Student: The target is a reverse transcriptase zinc-binding domain-containing protein from Brassica.

Target sequence: MCLLCNSTSESRDHLYFDCPFSWGIWSVLASRCDLNPERDWSRVMNQLLGLNHGSPKGHLTILCWQACLYWVWSERNARLHRDVFRSSDALICRIDRQIRDKILSFRETNPTVSSVMMLQWLP

Starting nanobody: QVQLQESGGGLVQAGGSLRLSCAASGRTLIIFEIGWFRQAPGKEREFVAAVMWFFGPTYNADSVKGRFTISRDNAKNTVSLQMNSLKPEDTAVYYCAAQLGIGREESDYNYWGQGTQVTVSS

Computed backbone of the complex, before any changes:
Amino acid sequence: MCLLCNSTSESRDHLYFDCPFSWGIWSVLASRCDLNPERDWSRVMNQLLGLNHGSPKGHLTILCWQACLYWVWSERNARLHRDVFRSSDALICRIDRQIRDKILSFRETNPTVSSVMMLQWLP
Amino acid sequence: QVQLQESGGGLVQAGGSLRLSCAASGRTLIIFEIGWFRQAPGKEREFVAAVMWFFGPTYNADSVKGRFTISRDNAKNTVSLQMNSLKPEDTAVYYCAAQLGIGREESDYNYWGQGTQVTVSS
């Protein structure tokens, strides 16, 4: 049983894409990177492999994807082992903070990359 | 699209230390997690340690906690496994492995190195 939506057997495709909880998070993050959000593991992997990873926008998209994977997995494990629950909005806020902090970490070494990523990320 | 190359294996006395290195090349930005498995003769490959490529959490198998430390250097696209207080039961072929998703099973890892032999003599 998926611990995030309580409806279907857990699988990788369900945990991240079929589950409305996880889809809600990925769709928000993907739209902030101007990525048309895919809802299938294979299609998302093809999208990510097709990005220009050297570009600030491509790099930002990869960071958002990795943050999404981590925090969805973290929430599933928190519910399983500690009976602790966070909303999808709370996770989006945590991811937003993590992404902003990562972009700012480039400020001293790559100020142009940092500025371009932040411009893309901010509303 | 990711290639992995291990180095640093060898022969070491029990109680000694050894540092393994794994160089990643190709499209390394897609790596979510990279880590180490090991296989002793006649046994199945087992998870040793892993680190998330960009955001930093590390994970260790219980059998190596407190003795092995995994670290990454994203500037050099390398991951290292510092192995301290080595025991004869740590003798194995050590494999660097990378995955694009989440999991701790051998089948969750998409890319594998050739392996490096670590031998711990008593």
């Amino acid at each position: 049983m998926c611990l995030l939506c309580n409806s279907t057997s857990e699988s990788r495709d369900h945990l991240y894409f079929d589950c409305p909880f996880s889809w809600g998070i990925w769709s928000v993050l993907a739209s902030r990177c101007d990525l048309n959000p895919e809802r299938d593991w294979s299609r998302v992997m093809n999208q990510l492999l097709g990005l220009n990873h050297g570009s600030p926008k491509g790099h930002l998209t990869i960071l958002c994807w990795q943050a999404c994977l981590y925090w969805v997995w973290s929430e599933r494990n928190a519910r399983l082992h500690r009976d602790v629950f966070r909303s999808s909005d709370a996770l989006i806020c945590r991811i937003d903070r993590q992404i902003r902090d990562k972009i700012l970490s480039f400020r001293e070494t790559n100020p142009t990359v940092s500025s371009v990523m932040m411009l893309q990320w901010l509303p | 699209q990711v290639q992995l190359q291990e180095s640093g294996g060898g022969l070491v006395q029990a109680g000694g230390s050894l540092r393994l290195s794994c160089a990643a090349s190709g499209r390394t930005l897609i790596i979510f997690e990279i880590g180490w498995f090991r296989q002793a003769p006649g046994k199945e490959r087992e998870f040793v340690a892993a680190v998330m490529w960009f955001f930093g959490p590390t994970y260790n198998a219980d059998s190596v906690k407190g003795r092995f430390t995994i670290s990454r250097d994203n500037a050099k696209n390398t991951v290292s496994l510092q192995m301290n207080s080595l025991k004869p039961e740590d003798t194995a072929v050590y494999y660097c492995a990378a995955q694009l998703g989440i999991g701790r099973e051998e089948s969750d890892y998409n890319y594998w190195g050739q392996g490096t032999q670590v031998t711990v003599s008593s």

Tutor: All structures and effects on binding here are predicted by computation, not measured.

Student: Numbering sequentially along each chain, the first step gives the binder serine in place of Phe54, aspartate in place of Phe55 and methionine in place of Pro57 in CDR2, plus tyrosine in place of Leu100 in CDR3. What happens?

Tutor: The starting design has no reliable placement on the target, so the old contacts are unknown. The variant ranks lower and is also unplaced, leaving the drop unexplained. The start remains our baseline, the best design so far.

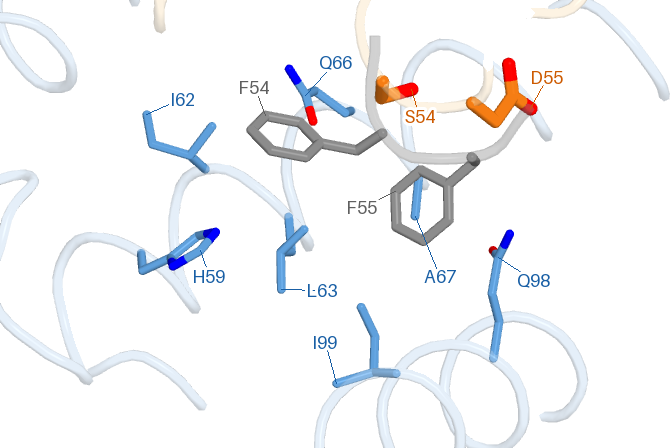
Binder mutations to Ser54 and Asp55 are shown with target residues including Ile62, Leu63 and Gln66, with old side chains gray, new ones orange and the target's blue. Dashes in these pictures mark polar contacts in a single prediction; the description keeps to bonds found in a majority of the models.

Student: What about glutamine in place of both Ile30 in CDR1 and Tyr59 in CDR2?

Tutor: Again the old contacts are unknown. Predicted binding is weaker, and no trustworthy pose emerges to show which mutation matters.

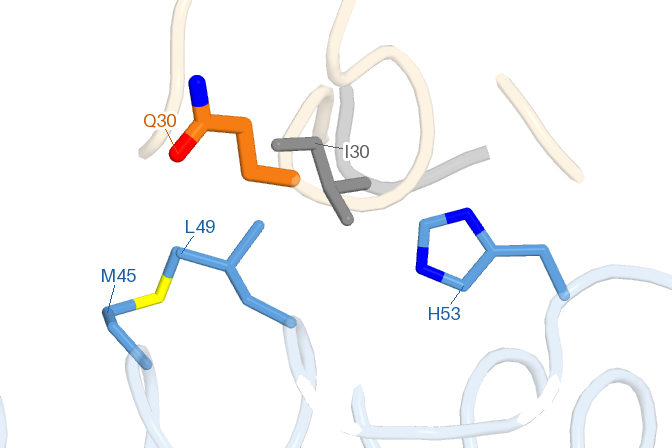
Glutamine in place of binder Ile30 is shown with target Met45, Leu49 and His53.

Student: And asparagine in place of Tyr59, with leucine in place of Ile102 in CDR3?

Tutor: Neither old residue has a known partner. The ranking is about the same and the placement is still uncertain, so we keep the start.

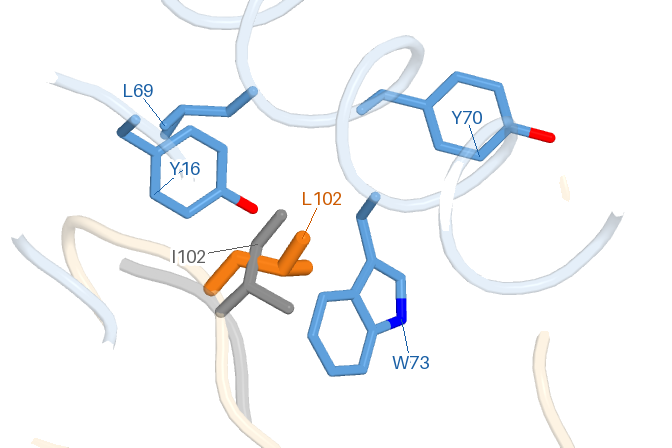
Leucine in place of binder Ile102 is shown with target Tyr16, Leu69, Tyr70 and Trp73.

Student: Suppose we put glutamate in place of Leu29 in CDR1 and proline in place of Ile102.

Tutor: Their old contacts are likewise unknown. This design ranks higher and becomes the baseline. It has a defined pose, in which Glu29 lies against target His53 and hydrogen-bonds to it, while Pro102 rests on target Tyr16, Leu69 and Trp73. Proline's ring may suit that aromatic patch and stiffen CDR3, but this step cannot separate the two mutations.

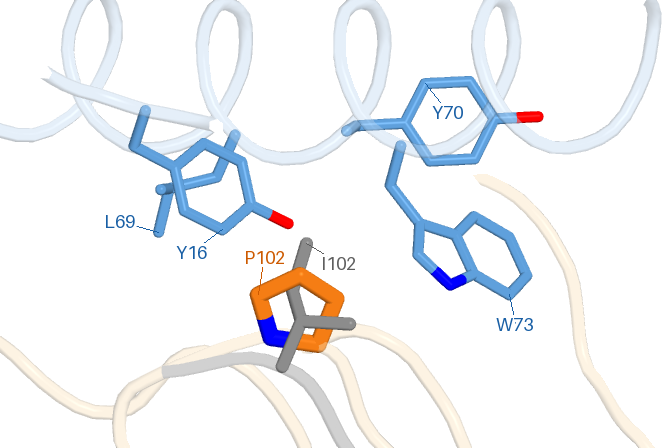
Proline in place of binder Ile102 is shown with target Tyr16, Leu69, Tyr70 and Trp73.

Student: How does threonine in place of Met52 in CDR2 fare?

Tutor: The methionine lies against target Gln66 and Tyr70. Predicted binding is essentially unchanged, and the baseline stays. The shorter threonine makes no lasting contact, which suggests that the methionine's contacts contribute little.

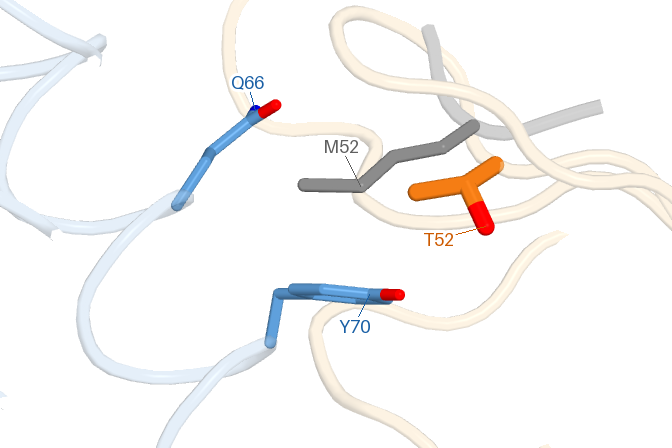
Threonine in place of binder Met52 is shown with target Gln66 and Tyr70.

Student: And valine in place of Met52?

Tutor: Giving up the same methionine, with its contacts to target Gln66 and Tyr70, leaves the ranking level, so Met52 stays. Valine still reaches Tyr70. Since threonine does about as well without that contact, the position seems tolerant.

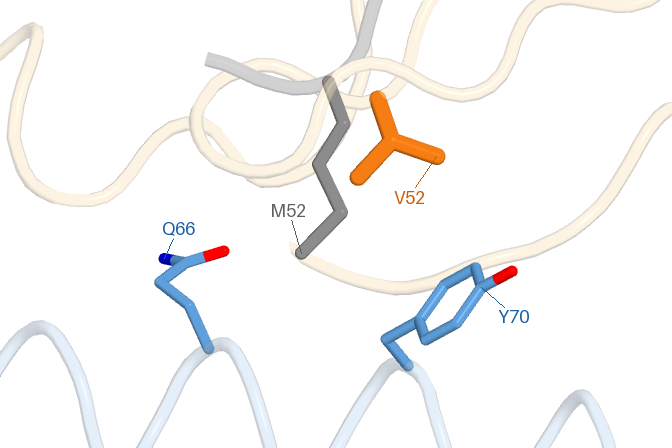
Valine in place of binder Met52 is shown with target Gln66 and Tyr70.

Student: Next come alanine in place of Ile31, arginine in place of Tyr59, leucine in place of Gly101 and valine in place of Pro102.

Tutor: Ile31 in CDR1 hydrogen-bonds through its backbone to target Gln66, and Tyr59 grazes target Tyr70. In CDR3, Gly101 brushes target Trp41 and Leu69, while Pro102 sits on target Tyr16, Leu69 and Trp73. Predicted binding is far weaker, and the pose becomes unreliable. Replacing adjacent glycine and proline could reshape the loop, though any of the four mutations may be responsible.

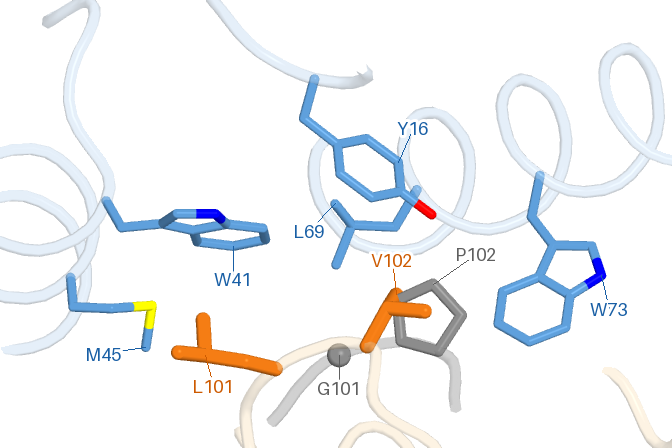
Binder mutations to Leu101 and Val102 are shown with target Tyr16, Trp41, Met45, Leu69 and Trp73.

Student: What does leucine in place of Phe32 in CDR1 do?

Tutor: The phenylalanine ring contacts target Gln66, Leu69 and Tyr70. With leucine, the design ranks lower and has no dependable placement. Both side chains are hydrophobic, so I infer that this helical surface needs the breadth of a flat aromatic ring. Phe32 stays.

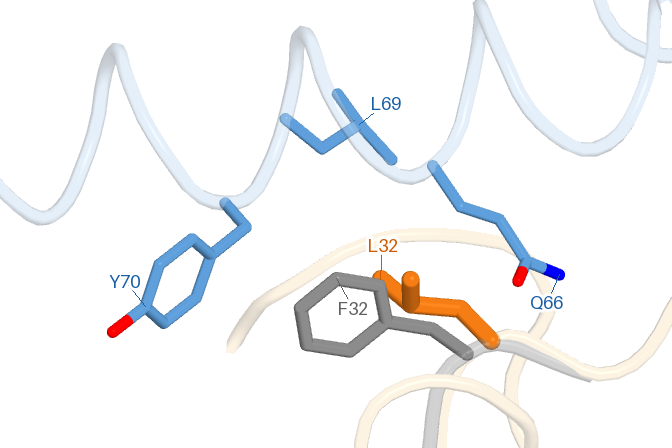
Leucine in place of binder Phe32 is shown with target Gln66, Leu69 and Tyr70.

Student: How about valine in place of Ile30 and tryptophan in place of Tyr59?

Tutor: Ile30 touches target Leu49, and Tyr59 only skims target Tyr70. There is no appreciable change in predicted binding, so neither mutation is kept. Val30 meets target Met45, Leu48 and Leu49, and Trp59 settles against Tyr70. Both preserve the old residue's character, and their added contacts bring no evident net benefit.

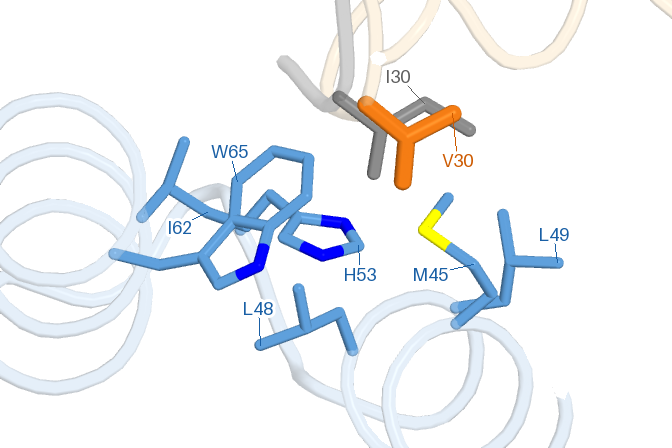
Valine in place of binder Ile30 is shown with target residues including Met45, Leu48 and Leu49.

Student: What if we put asparagine in place of Phe54?

Tutor: Phe54 lies against target Ile62, Leu63 and Gln66, with backbone hydrogen bonds to target Gln66 and Lys102. Predicted binding is much stronger, and this becomes the baseline. Asn54 keeps the Leu63 contact and the backbone bond to Lys102, and now hydrogen-bonds to Gln66 with its side chain. Binder Met52 loses touch with Gln66. A compact amide probably suits the target's glutamine better than a bulky ring does. Being small and polar may not suffice, since serine here was part of a lower-ranked design, albeit with other mutations.

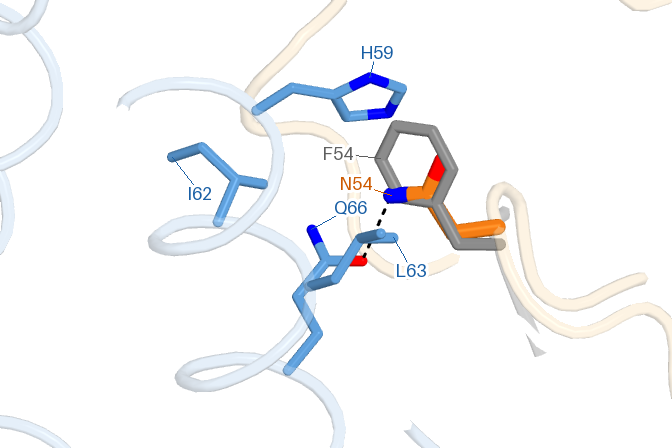
Asparagine in place of binder Phe54 is shown with target His59, Ile62, Leu63 and Gln66.

Student: Now take leucine in place of Glu29, valine in place of Ile31, asparagine in place of Gln99 and glutamate in place of Asp108.

Tutor: Glu29 touches and hydrogen-bonds to target His53, and Ile31 has its backbone bond to target Gln66. The two CDR3 residues have no persistent contacts. The combination ranks higher, and all four mutations carry forward. Leu29, the original residue, reaches target His53, His59 and Ile62 and adds a backbone bond to Gln66. Val31 keeps its backbone bond, while Asn99 and Glu108 remain out of contact. Binder Phe55 loses target Gln66 and Ala67. Leucine's wider nonpolar fit is a plausible reason for the gain, but it is not tested alone.

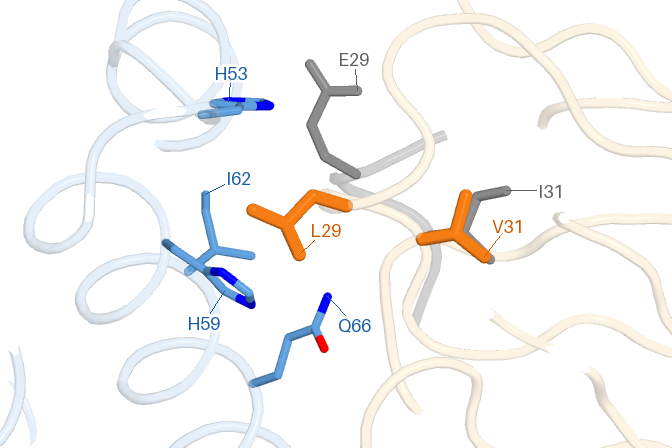
Binder mutations to Leu29 and Val31 are shown with target His53, His59, Ile62 and Gln66.

Student: What comes of isoleucine in place of Pro102?

Tutor: The proline now rests on target Leu69 and Trp73. Restoring isoleucine weakens predicted binding, so proline stays. Ile102 keeps Trp73 but trades Leu69 for target Tyr70. Elsewhere, binder Ile30 gains target His53 and binder Phe55 regains target Gln66, without making up the difference. This single mutation supports proline's value, perhaps because its ring holds CDR3 in a shape that an open-chain hydrophobic residue does not.

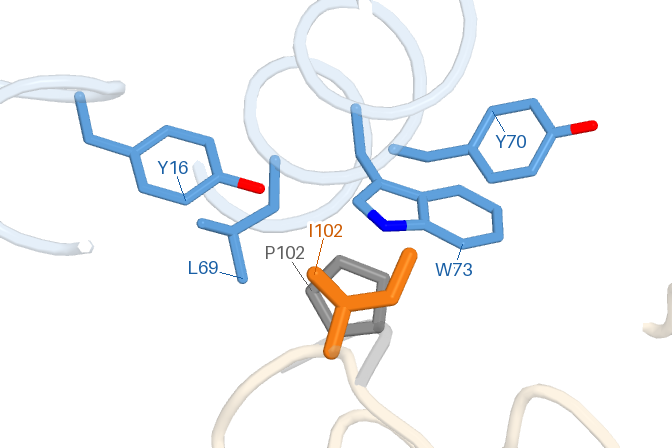
Isoleucine in place of binder Pro102 is shown with target Tyr16, Leu69, Tyr70 and Trp73.

Student: Consider leucine in place of Val31, isoleucine in place of Phe32, phenylalanine in place of Asn54 and isoleucine in place of Pro102.

Tutor: Val31 and Asn54 both bond to target Gln66, and Asn54 also engages target Leu63 and Lys102. Phe32 covers target Gln66, Leu69 and Tyr70, and Pro102 meets target Leu69 and Trp73. The design ranks far lower, with no credible pose. That fits the loss of Phe32, Asn54 and Pro102, each favored in a single-mutation comparison, though their shares of the drop are unknown.

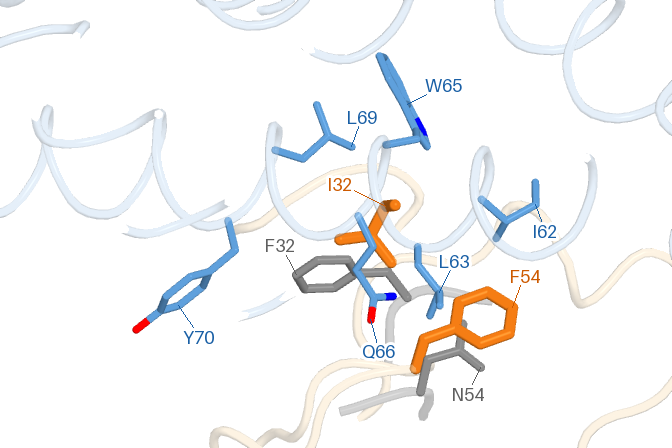
Binder mutations to Ile32 and Phe54 are shown with target residues including Leu63, Gln66, Leu69 and Tyr70.

Student: What about glutamate in place of Phe55?

Tutor: Phe55 lies against target Leu63, Gln98 and Lys102. Predicted binding is weaker, so the baseline holds. Despite the nearby lysine, glutamate forms no stable contact. Binder Asn54 also loses Leu63 and its backbone bond to Lys102, while binder Arg72 is no longer close to that like-charged lysine. The phenyl ring probably helps seat CDR2 by covering the leucine and the lysine's hydrocarbon stem, which a carboxylate does poorly.

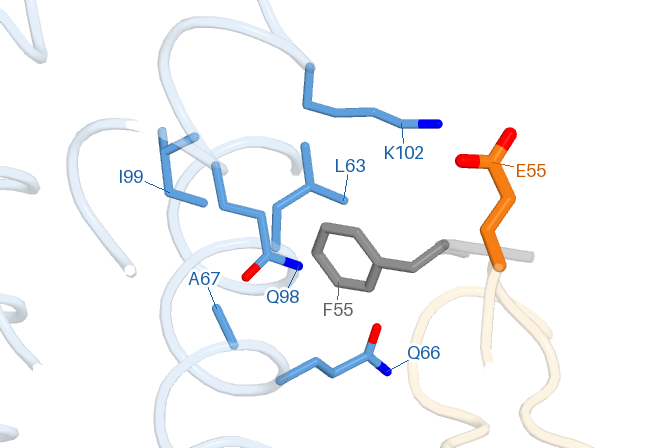
Glutamate in place of binder Phe55 is shown with target residues including Leu63, Gln98 and Lys102.

Student: And threonine in place of Ile30, isoleucine in place of Phe32, tyrosine in place of Phe55 and isoleucine in place of Leu100?

Tutor: Ile30 touches target Leu49 and bonds through its backbone to target Gln66. Phe32 covers target Gln66, Leu69 and Tyr70, Phe55 meets target Leu63, Gln98 and Lys102, and Leu100 contacts target Met45. The ranking falls sharply, and the placement becomes uncertain. Losing the ring at position 32 is a likely contributor, given the leucine result, but the other mutations, including tyrosine at 55, cannot be judged separately.

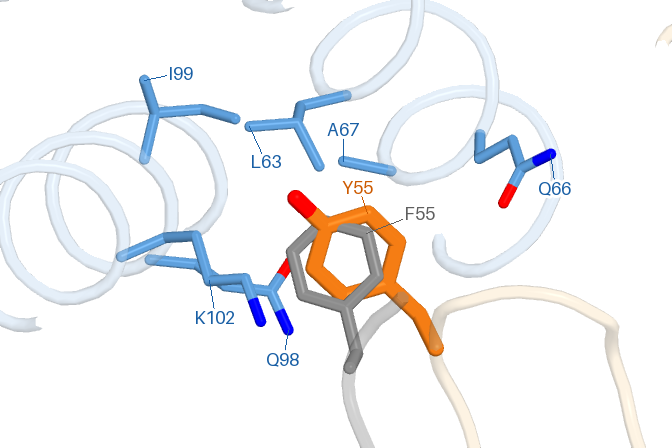
Tyrosine in place of binder Phe55 is shown with target residues including Leu63, Gln98 and Lys102.

Student: Which design is best overall?

Tutor: The baseline from step eleven, which ranks far above the start and has a confidently predicted interface. It differs from the start by Val31, Asn54, Asn99, Pro102 and Glu108.

Final nanobody: QVQLQESGGGLVQAGGSLRLSCAASGRTLIVFEIGWFRQAPGKEREFVAAVMWNFGPTYNADSVKGRFTISRDNAKNTVSLQMNSLKPEDTAVYYCAANLGPGREESEYNYWGQGTQVTVSS

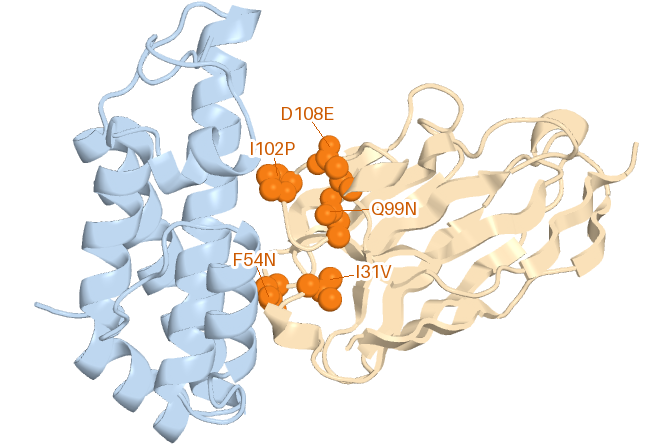
The final complex shows the target in pale blue and the binder in pale orange, with side chains that differ from the start as orange spheres.

Student: So what does this target want from a binder?

Tutor: The predictions favor hydrogen bonds to target Gln66, surrounded by nonpolar contacts. Those bonds come from the backbone of binder residues 29 to 31 and the small amide of Asn54. The binder does best with phenylalanine at 32 against target Leu69 and Tyr70, phenylalanine at 55 against target Leu63, Gln98 and Lys102, and proline at 102 against target Leu69 and Trp73.

Binder Leu29, Ile30 and Leu100 add hydrophobic contacts with target Ile62, Leu49 and Met45 respectively, though none is tested alone, and position 52 tolerates smaller residues. The predictions argue against an aliphatic residue at binder position 32, a bulky ring at 54, an acid at 55, or giving up the proline at 102.